Designing a minibinder against antibiotic biosynthesis monooxygenase

The binder covers a largely helical surface of antibiotic biosynthesis monooxygenase from Pseudomonadota, along with neighbouring loop and strand residues. Hydrophobic side chains lie among polar and charged ones here, facing the first and third helices of the 84-residue minibinder.

Target sequence: MLTLIAYLHAKPEKREALEQILRSLVEPTRLEPDCIDYHFHRSVDDPNLFMFYENWRSRESLDQHLAMPHLANFWEHRLDYLESDVDLQFFEMQSALPVSA

Starting binder: MKMSMREKFEFFKGLIEEALTNPEKAKEKLLEVELSDEEKIEMLEGLLGKTFVNLLIAKDEEERKKVERIKEIIKEFIKVIKNR

Modelled complex:
Amino acid sequence: MLTLIAYLHAKPEKREALEQILRSLVEPTRLEPDCIDYHFHRSVDDPNLFMFYENWRSRESLDQHLAMPHLANFWEHRLDYLESDVDLQFFEMQSALPVSA
Amino acid sequence: MKMSMREKFEFFKGLIEEALTNPEKAKEKLLEVELSDEEKIEMLEGLLGKTFVNLLIAKDEEERKKVERIKEIIKEFIKVIKNR
């Protein structure tokens, strides 16, 4: 399992447009078979900062997601909306999943 | 007869890798694969999008130059399809 945290910092005047674009990615991404978690967040302290918390079955499945046609327009036009380019951070979970009853 | 999304992804990734050393053979395979022009362009545009991610995470100039070359290959493939 591979975790991706993606930070997106909007230009103030583009914040609402960016939010709508990013929100539209959620349902198509969750339908991808190898998507474990895909959660869209806005910062509580900075209204122009958004974050995706994502878990994927493997690095290969994340690479396939990043090449999906429904993301192509976002990648092409992202700098029209962003104060700085996307910040991508990759993690492997080191704690076990919780034991449940 | 119909390729899955996974099969399409692997096919186009393989074409791009081949084009690094044998661009004419890769173009031949691109034109011969039984997909519509619309499907080919969709897949190539997705892979082009991923090159922006690869540039963001490139660790050195050598890796960045390889990604830039891959980006140009993908753009050329799209142009080949649109111009026939």

All structures and binding effects described here are computed, not measured. Each step makes substitutions in the reference, the best design so far. Residues named with numbers up to 57 are the binder's, and those from 59 onward are the target's. Binder positions 5 to 13 lie in helix 1, and 42 to 57 in helix 3.

Problem 1. The binder's Lys50 forms a salt bridge with target Asp63 and touches Leu66 and Ala67, Phe52 lies against Trp75 and Arg78, and Leu56 meets Asp85. How does Lys50Gln + Phe52Tyr + Leu56Trp fare?

Solution. It ranks far lower than the start, with no reliable bound arrangement. The lost charge or the added bulk may be responsible.

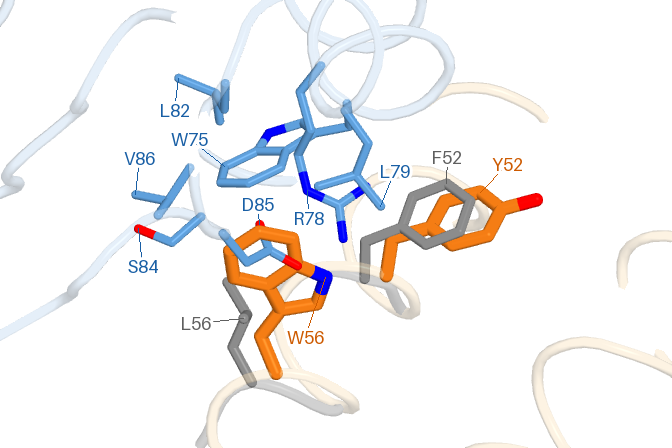
Leu56Trp and Phe52Tyr overlaid on the earlier pose, with old side chains gray, new ones orange, and target residues including Trp75, Arg78 and Asp85 blue. The close-ups each come from a single predicted structure, whose polar contacts are dashed; some don't hold up in repeat predictions, and the text doesn't count them.

Problem 2. Glu10 sits near the like-charged Glu60, Glu45 grazes Ala72, and Gly46 skims Leu66 through Pro69 and Ala72. What does Glu10Lys + Glu45Tyr + Gly46Asn do?

Solution. The variant scores far below the reference and cannot be placed confidently. Position 46 may lack room for a side chain.

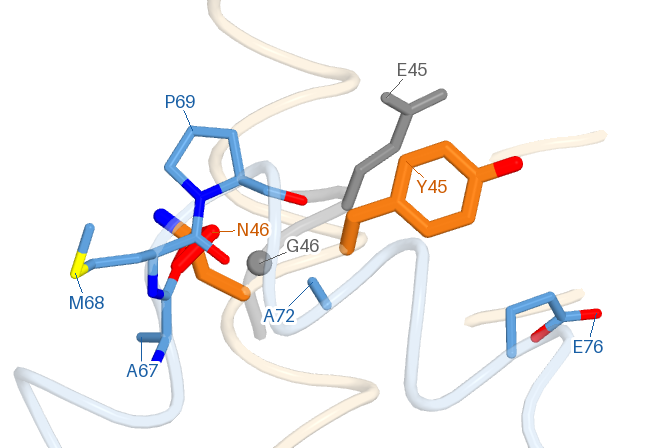
Gly46Asn and Glu45Tyr beside target Ala67, Pro69 and Ala72.

Problem 3. Phe9 rests on Gln64 and Ala67, Glu42 on Pro69, and Phe52 on Trp75 and Arg78. What follows from Phe9Met + Glu42Asp + Phe52Lys?

Solution. The ranking is about level, and the reference stays. Met9 adds Met68, Asp42 keeps Pro69, and Lys52 keeps only Trp75, which Leu56 now also touches. Gains and losses may cancel.

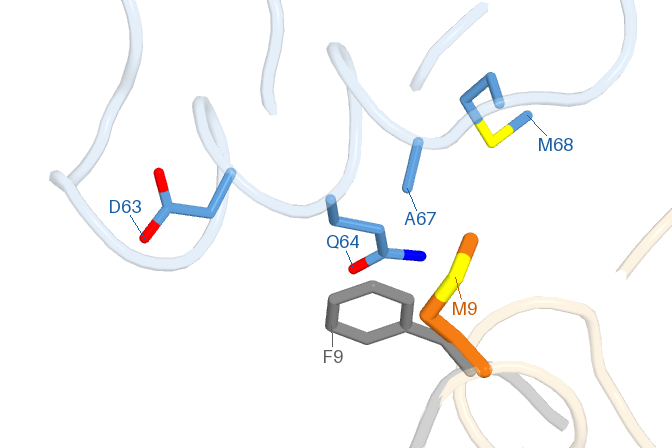
Phe9Met with target Gln64, Ala67 and Met68.

Problem 4. Met5 contacts Met68, while Gly49 brushes Trp75, a partner of Phe52. Where does Met5Val + Gly49Asp + Phe52Gln rank?

Solution. It comes out far behind in the prediction, without a dependable pose. Less hydrophobic cover for Met68 and Trp75 is a plausible cause.

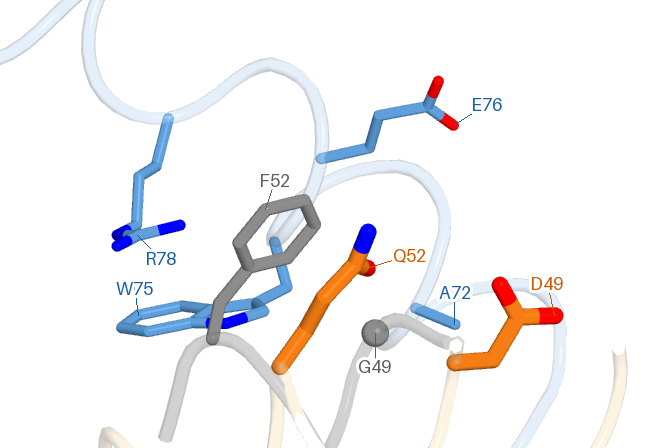
Phe52Gln and Gly49Asp near target Trp75, Glu76 and Arg78.

Problem 5. Glu45 and Gly49 lightly touch Ala72 and Trp75 respectively, Phe52 covers Trp75 and Arg78, and Ile57 meets Phe90. What about Glu45Gly + Gly49Arg + Phe52Gln + Ile57Thr?

Solution. It ranks lower. Arg49 hydrogen-bonds to the Leu66 backbone, Gln52 to Trp75 and Asn54 to Arg59; Thr57 keeps Phe90, and Gly45 has no steady partner. However, Met5, Glu42 and Leu47 lose Met68, Pro69 and Ala67 respectively, which may outweigh the new bonds.

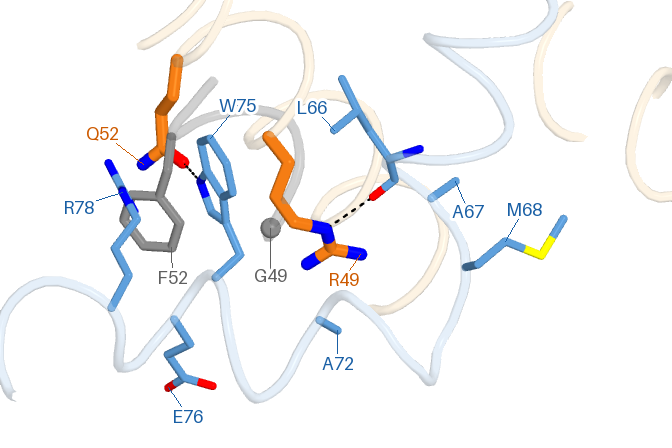
Gly49Arg and Phe52Gln with target Leu66, Ala72 and Trp75.

Problem 6. Leu47 sits against Ala67, Phe52 against Trp75 and Arg78, and Leu56 against Asp85. How does Leu47Lys + Phe52Lys + Leu56Met compare?

Solution. Predicted binding is far weaker, and the placement is uncertain. Lys52 is tolerated in step 3, so suspicion falls on the charge at 47 or the flexible methionine at 56.

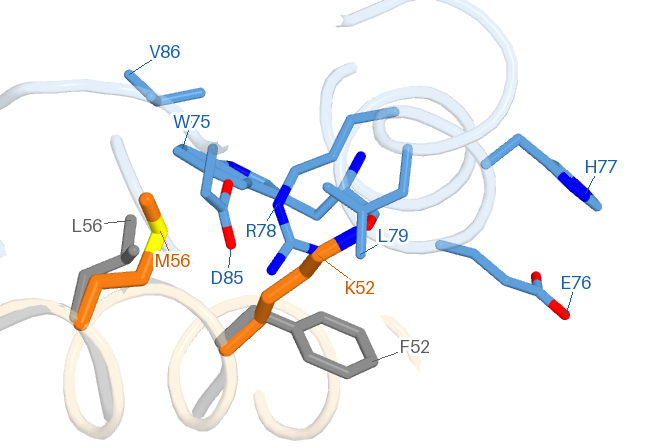
Leu56Met and Phe52Lys overlaid on the earlier pose, near target Trp75, Arg78 and Asp85.

Problem 7. Arg6 forms a salt bridge with Glu60, Phe9 contacts Gln64 and Ala67, and Glu45 grazes Ala72. What does Arg6Gln + Phe9Tyr + Glu45Lys do?

Solution. It ranks higher and becomes the reference. Gln6 trades the salt bridge for a hydrogen bond to Gln64, Tyr9 adds Met68, Lys45 still grazes Ala72, and Leu56 gains Trp75. Helix 1 may fit better, though no single substitution can be credited.

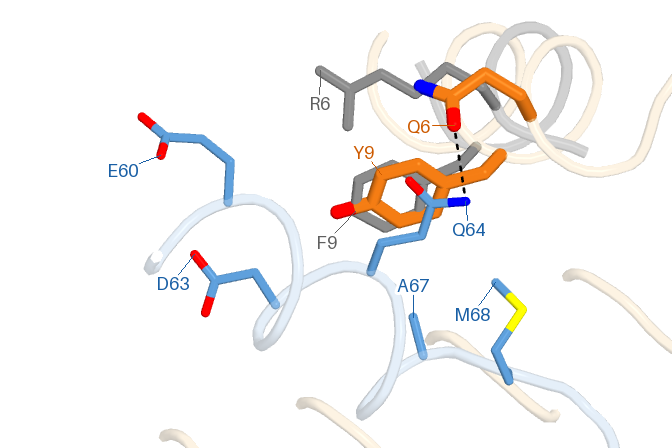
Phe9Tyr and Arg6Gln beside target Glu60, Gln64 and Met68.

Problem 8. Tyr9 covers Gln64, Ala67 and Met68, Gly46 and Leu47 face Ala67, and Val53 touches Leu66, Trp75 and Leu88. How does Tyr9Ser + Gly46Glu + Leu47Glu + Val53Leu fare?

Solution. It scores far below the reference, with no trustworthy complex. Losing the ring, placing acids against a nonpolar patch and crowding position 53 could each contribute.

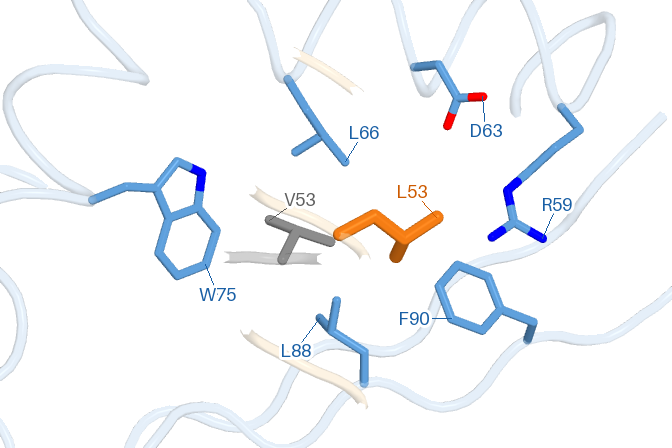
Val53Leu among target Leu66, Trp75 and Leu88.

Problem 9. Met1, in a loop, and Asn54 have no steady partners. Lys50 lies against Asp63, Leu66 and Ala67, and Val53 against Leu66, Trp75 and Leu88. What follows from Met1Ser + Lys50Ala + Val53Ala + Asn54Lys?

Solution. The variant is predicted to bind more tightly and is the new reference. Ala50 keeps Leu66 and Ala67, Ala53 keeps Leu66 and Trp75, Lys54 forms a salt bridge with Asp63, and Ser1 remains unengaged. The alanines may let the helix settle while lysine pairs with the acid.

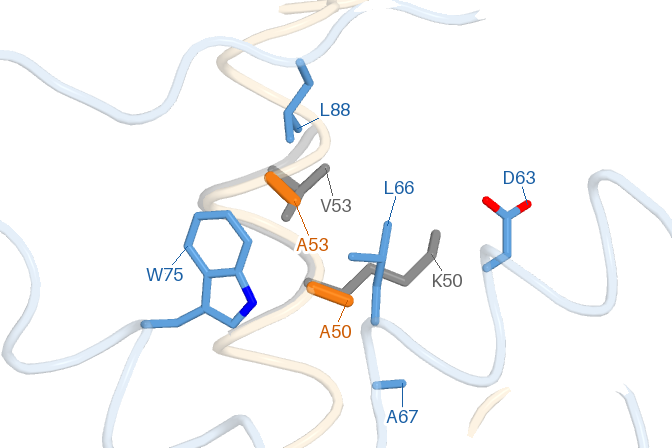
Val53Ala and Lys50Ala facing target Leu66, Ala67 and Trp75.

Problem 10. Met43 touches Pro69, Gly46 skims the surface around it, and Leu56 contacts Trp75, Asp85 and Val86. Where does Met43Ser + Gly46Lys + Leu56Phe rank?

Solution. Far lower, and its position on the target is unresolved. Lost packing at 43 or crowding at 46 or 56 could explain this.

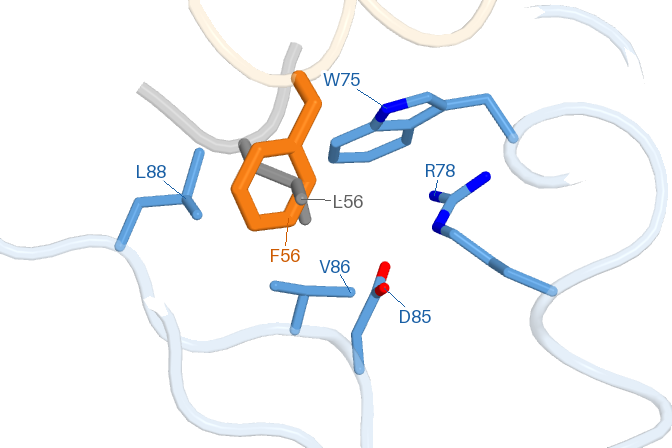
Leu56Phe near target Trp75, Asp85 and Val86.

Problem 11. Gln6 hydrogen-bonds to Gln64, Tyr9 covers Gln64, Ala67 and Met68, Glu10 neighbours Glu60, and Lys45 brushes Ala72. What about Gln6Lys + Tyr9Arg + Glu10Lys + Lys45Glu?

Solution. The set is expected to reduce affinity greatly, and no clear pose emerges. Positive charge near Glu60 apparently cannot replace the fit of Gln6 and Tyr9.

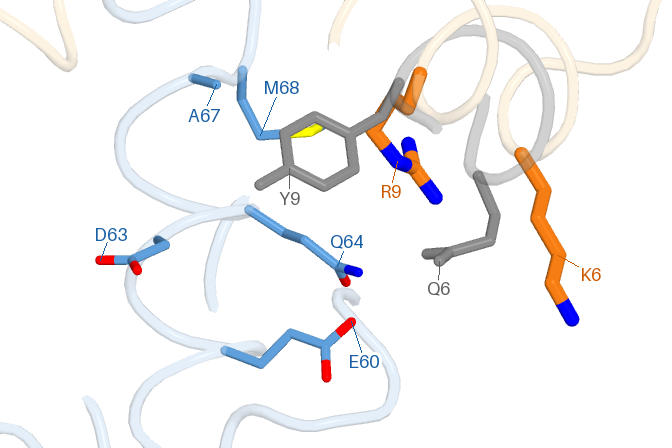
Tyr9Arg and Gln6Lys with target Glu60, Gln64 and Met68.

Problem 12. Met5 rests on Met68 and Pro69, Tyr9 on Gln64, Ala67 and Met68, Ala50 on Leu66 and Ala67, and Phe52 on Trp75 and Arg78. How does Met5Leu + Tyr9Phe + Ala50Ser + Phe52Met compare?

Solution. It falls far behind in the prediction, leaving no reliable contacts to explain why. Modest disturbances across both helices may add up.

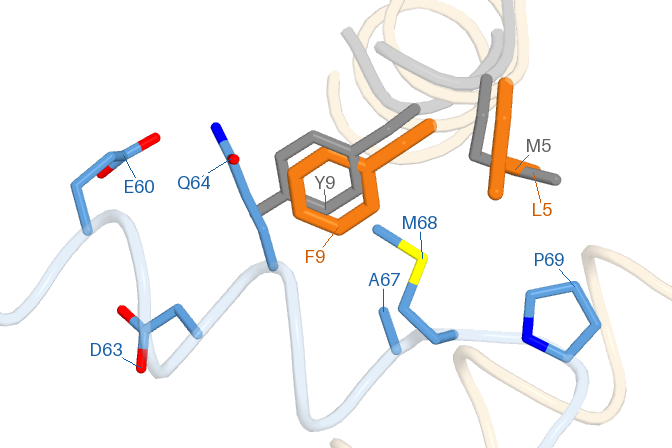
Tyr9Phe and Met5Leu beside target Gln64, Met68 and Pro69.

Problem 13. Leu56 touches Trp75, Asp85 and Val86. What does Leu56Pro do alone?

Solution. It ranks far lower. Pro56 loses Trp75 and only grazes Asp85 and Val86. Proline has less reach and no backbone amide hydrogen, so it probably harms both packing and helix.

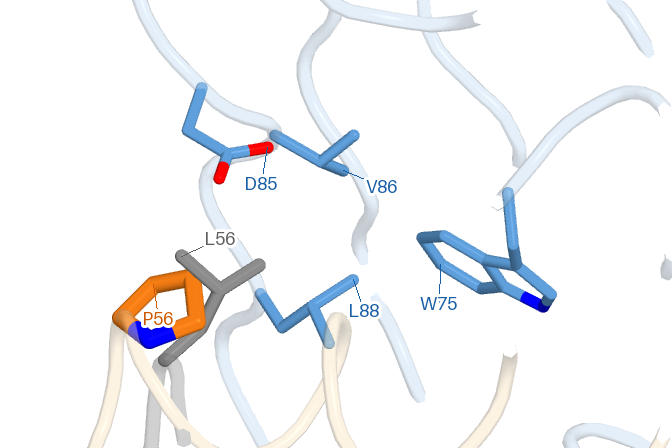
Leu56Pro with target Trp75, Asp85 and Val86.

Problem 14. Gly49 skims Leu66 and Trp75, Ala53 sits against both, and Phe52 covers Trp75 and Arg78. How does Gly49Leu + Phe52Gln + Ala53Leu fare?

Solution. Much weaker binding is predicted, with no settled placement. Leu53 also appears in step 8 and Gln52 in steps 4 and 5, suggesting crowding or loss of the ring, though neither is isolated.

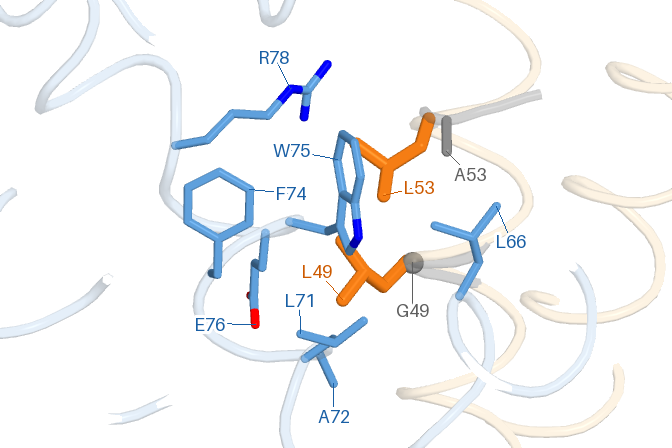
Ala53Leu and Gly49Leu overlaid on the earlier pose, near target Leu66, Ala72 and Trp75.

Problem 15. Leu47 contacts Ala67. What follows from Leu47Phe?

Solution. It scores above the reference and replaces it. Phe47 still meets Ala67, and Glu10 no longer sits close to Glu60. The broad ring may cover the alanine better, or a small shift may ease the repulsion.

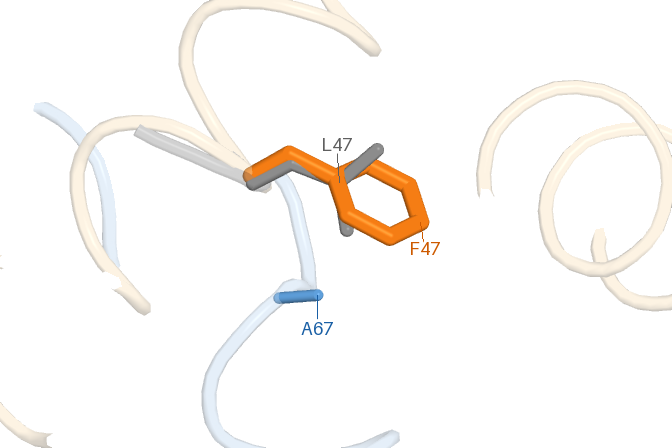
Leu47Phe against target Ala67.

Problem 16. Glu42 touches Pro69, Ala50 meets Leu66 and Ala67, and Ile57 reaches Leu88 and Phe90. Where does Glu42Tyr + Ala50Ile + Ile57Val rank?

Solution. It lands far below the reference and lacks a convincing pose. Branched isoleucine may be too wide for position 50, although the other substitutions could share the blame.

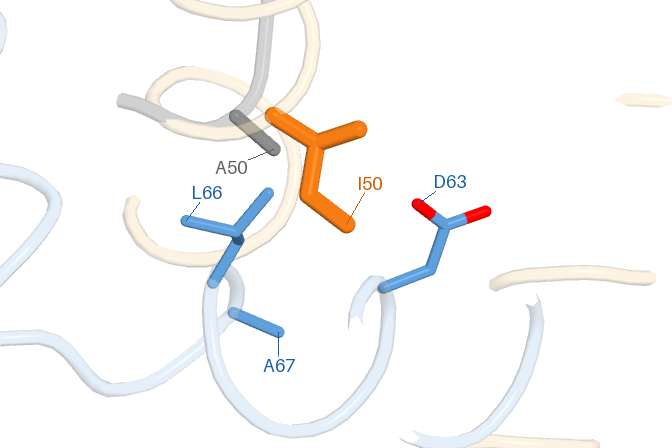
Ala50Ile beside target Asp63, Leu66 and Ala67.

Problem 17. Leu56 lies against Trp75, Asp85 and Val86. What does Leu56Ile do?

Solution. The prediction is essentially unchanged, so leucine stays. Ile56 keeps those partners and adds Leu88. Target Glu60 gains a hydrogen bond from Tyr9 and a salt bridge from Lys13, but is again near Glu10, which may offset the gains.

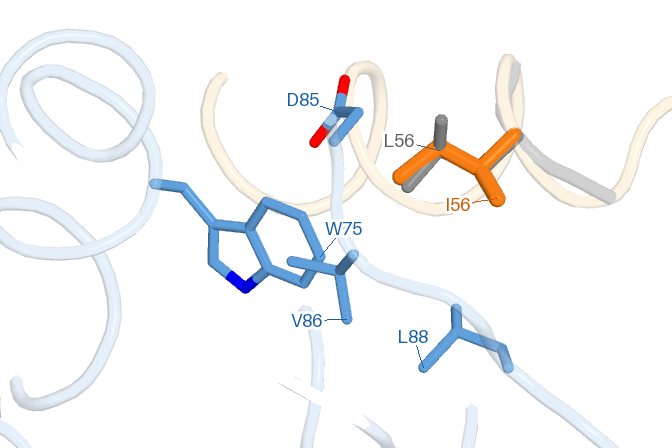
Leu56Ile among target Trp75, Asp85, Val86 and Leu88.

Problem 18. Tyr9 spans Gln64, Ala67 and Met68. How does Tyr9Trp compare?

Solution. This substitution is expected to reduce affinity. Trp9 retains only Gln64, so the larger ring probably cannot settle over Ala67 and Met68.

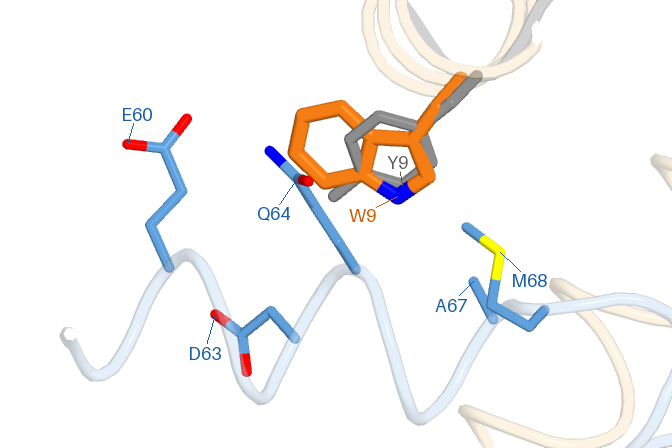
Tyr9Trp with target Gln64, Ala67 and Met68.

Problem 19. Ala50 contacts Leu66 and Ala67, Lys54 pairs with Asp63, and Leu56 meets Trp75, Asp85 and Val86. What about Ala50Asp + Lys54Ile + Leu56Asn?

Solution. The variant ranks far lower, with its binding geometry undetermined. It removes the partner of Asp63, puts another acid nearby and makes position 56 polar, all plausibly costly.

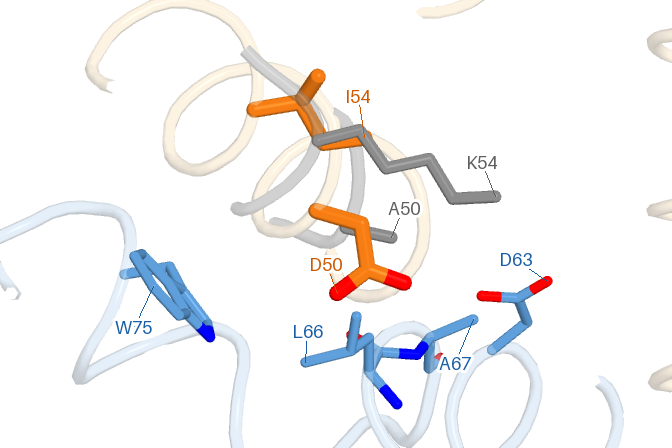
Ala50Asp and Lys54Ile overlaid on the earlier pose, near target Asp63, Leu66 and Ala67.

The best design is that of step 15, carrying Met1Ser + Arg6Gln + Phe9Tyr + Glu45Lys + Leu47Phe + Lys50Ala + Val53Ala + Asn54Lys. It ranks far higher than the start, and its interface is confidently predicted.

Final binder: SKMSMQEKYEFFKGLIEEALTNPEKAKEKLLEVELSDEEKIEMLKGFLGATFAKLLIAKDEEERKKVERIKEIIKEFIKVIKNR

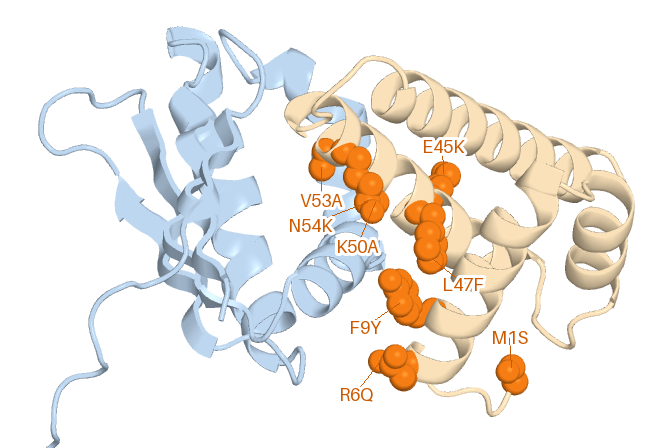
The final complex, with the target pale blue, the binder pale orange, and side chains that differ from the start as orange spheres.

Against this target, the predictions favor small central side chains flanked by larger hydrophobic ones. On helix 3, that means alanines at 50 and 53 over Leu66, phenylalanine at 47 on Ala67, and lysine at 54 beside Asp63. Phe52 and leucine or isoleucine at 56 cover Trp75, while Ile57 reaches Leu88 and Phe90. On helix 1, they favor Met5 and Tyr9 around Met68, with Gln6 hydrogen-bonding to Gln64. Among the gains, only Phe47 is tested alone.

The predictions most directly disfavor proline at 56 and tryptophan at 9. With less certainty, because these substitutions come in groups, they also argue against replacing the glycines at 46 and 49, against charge at 47, and against isoleucine or aspartate at 50 and leucine at 53.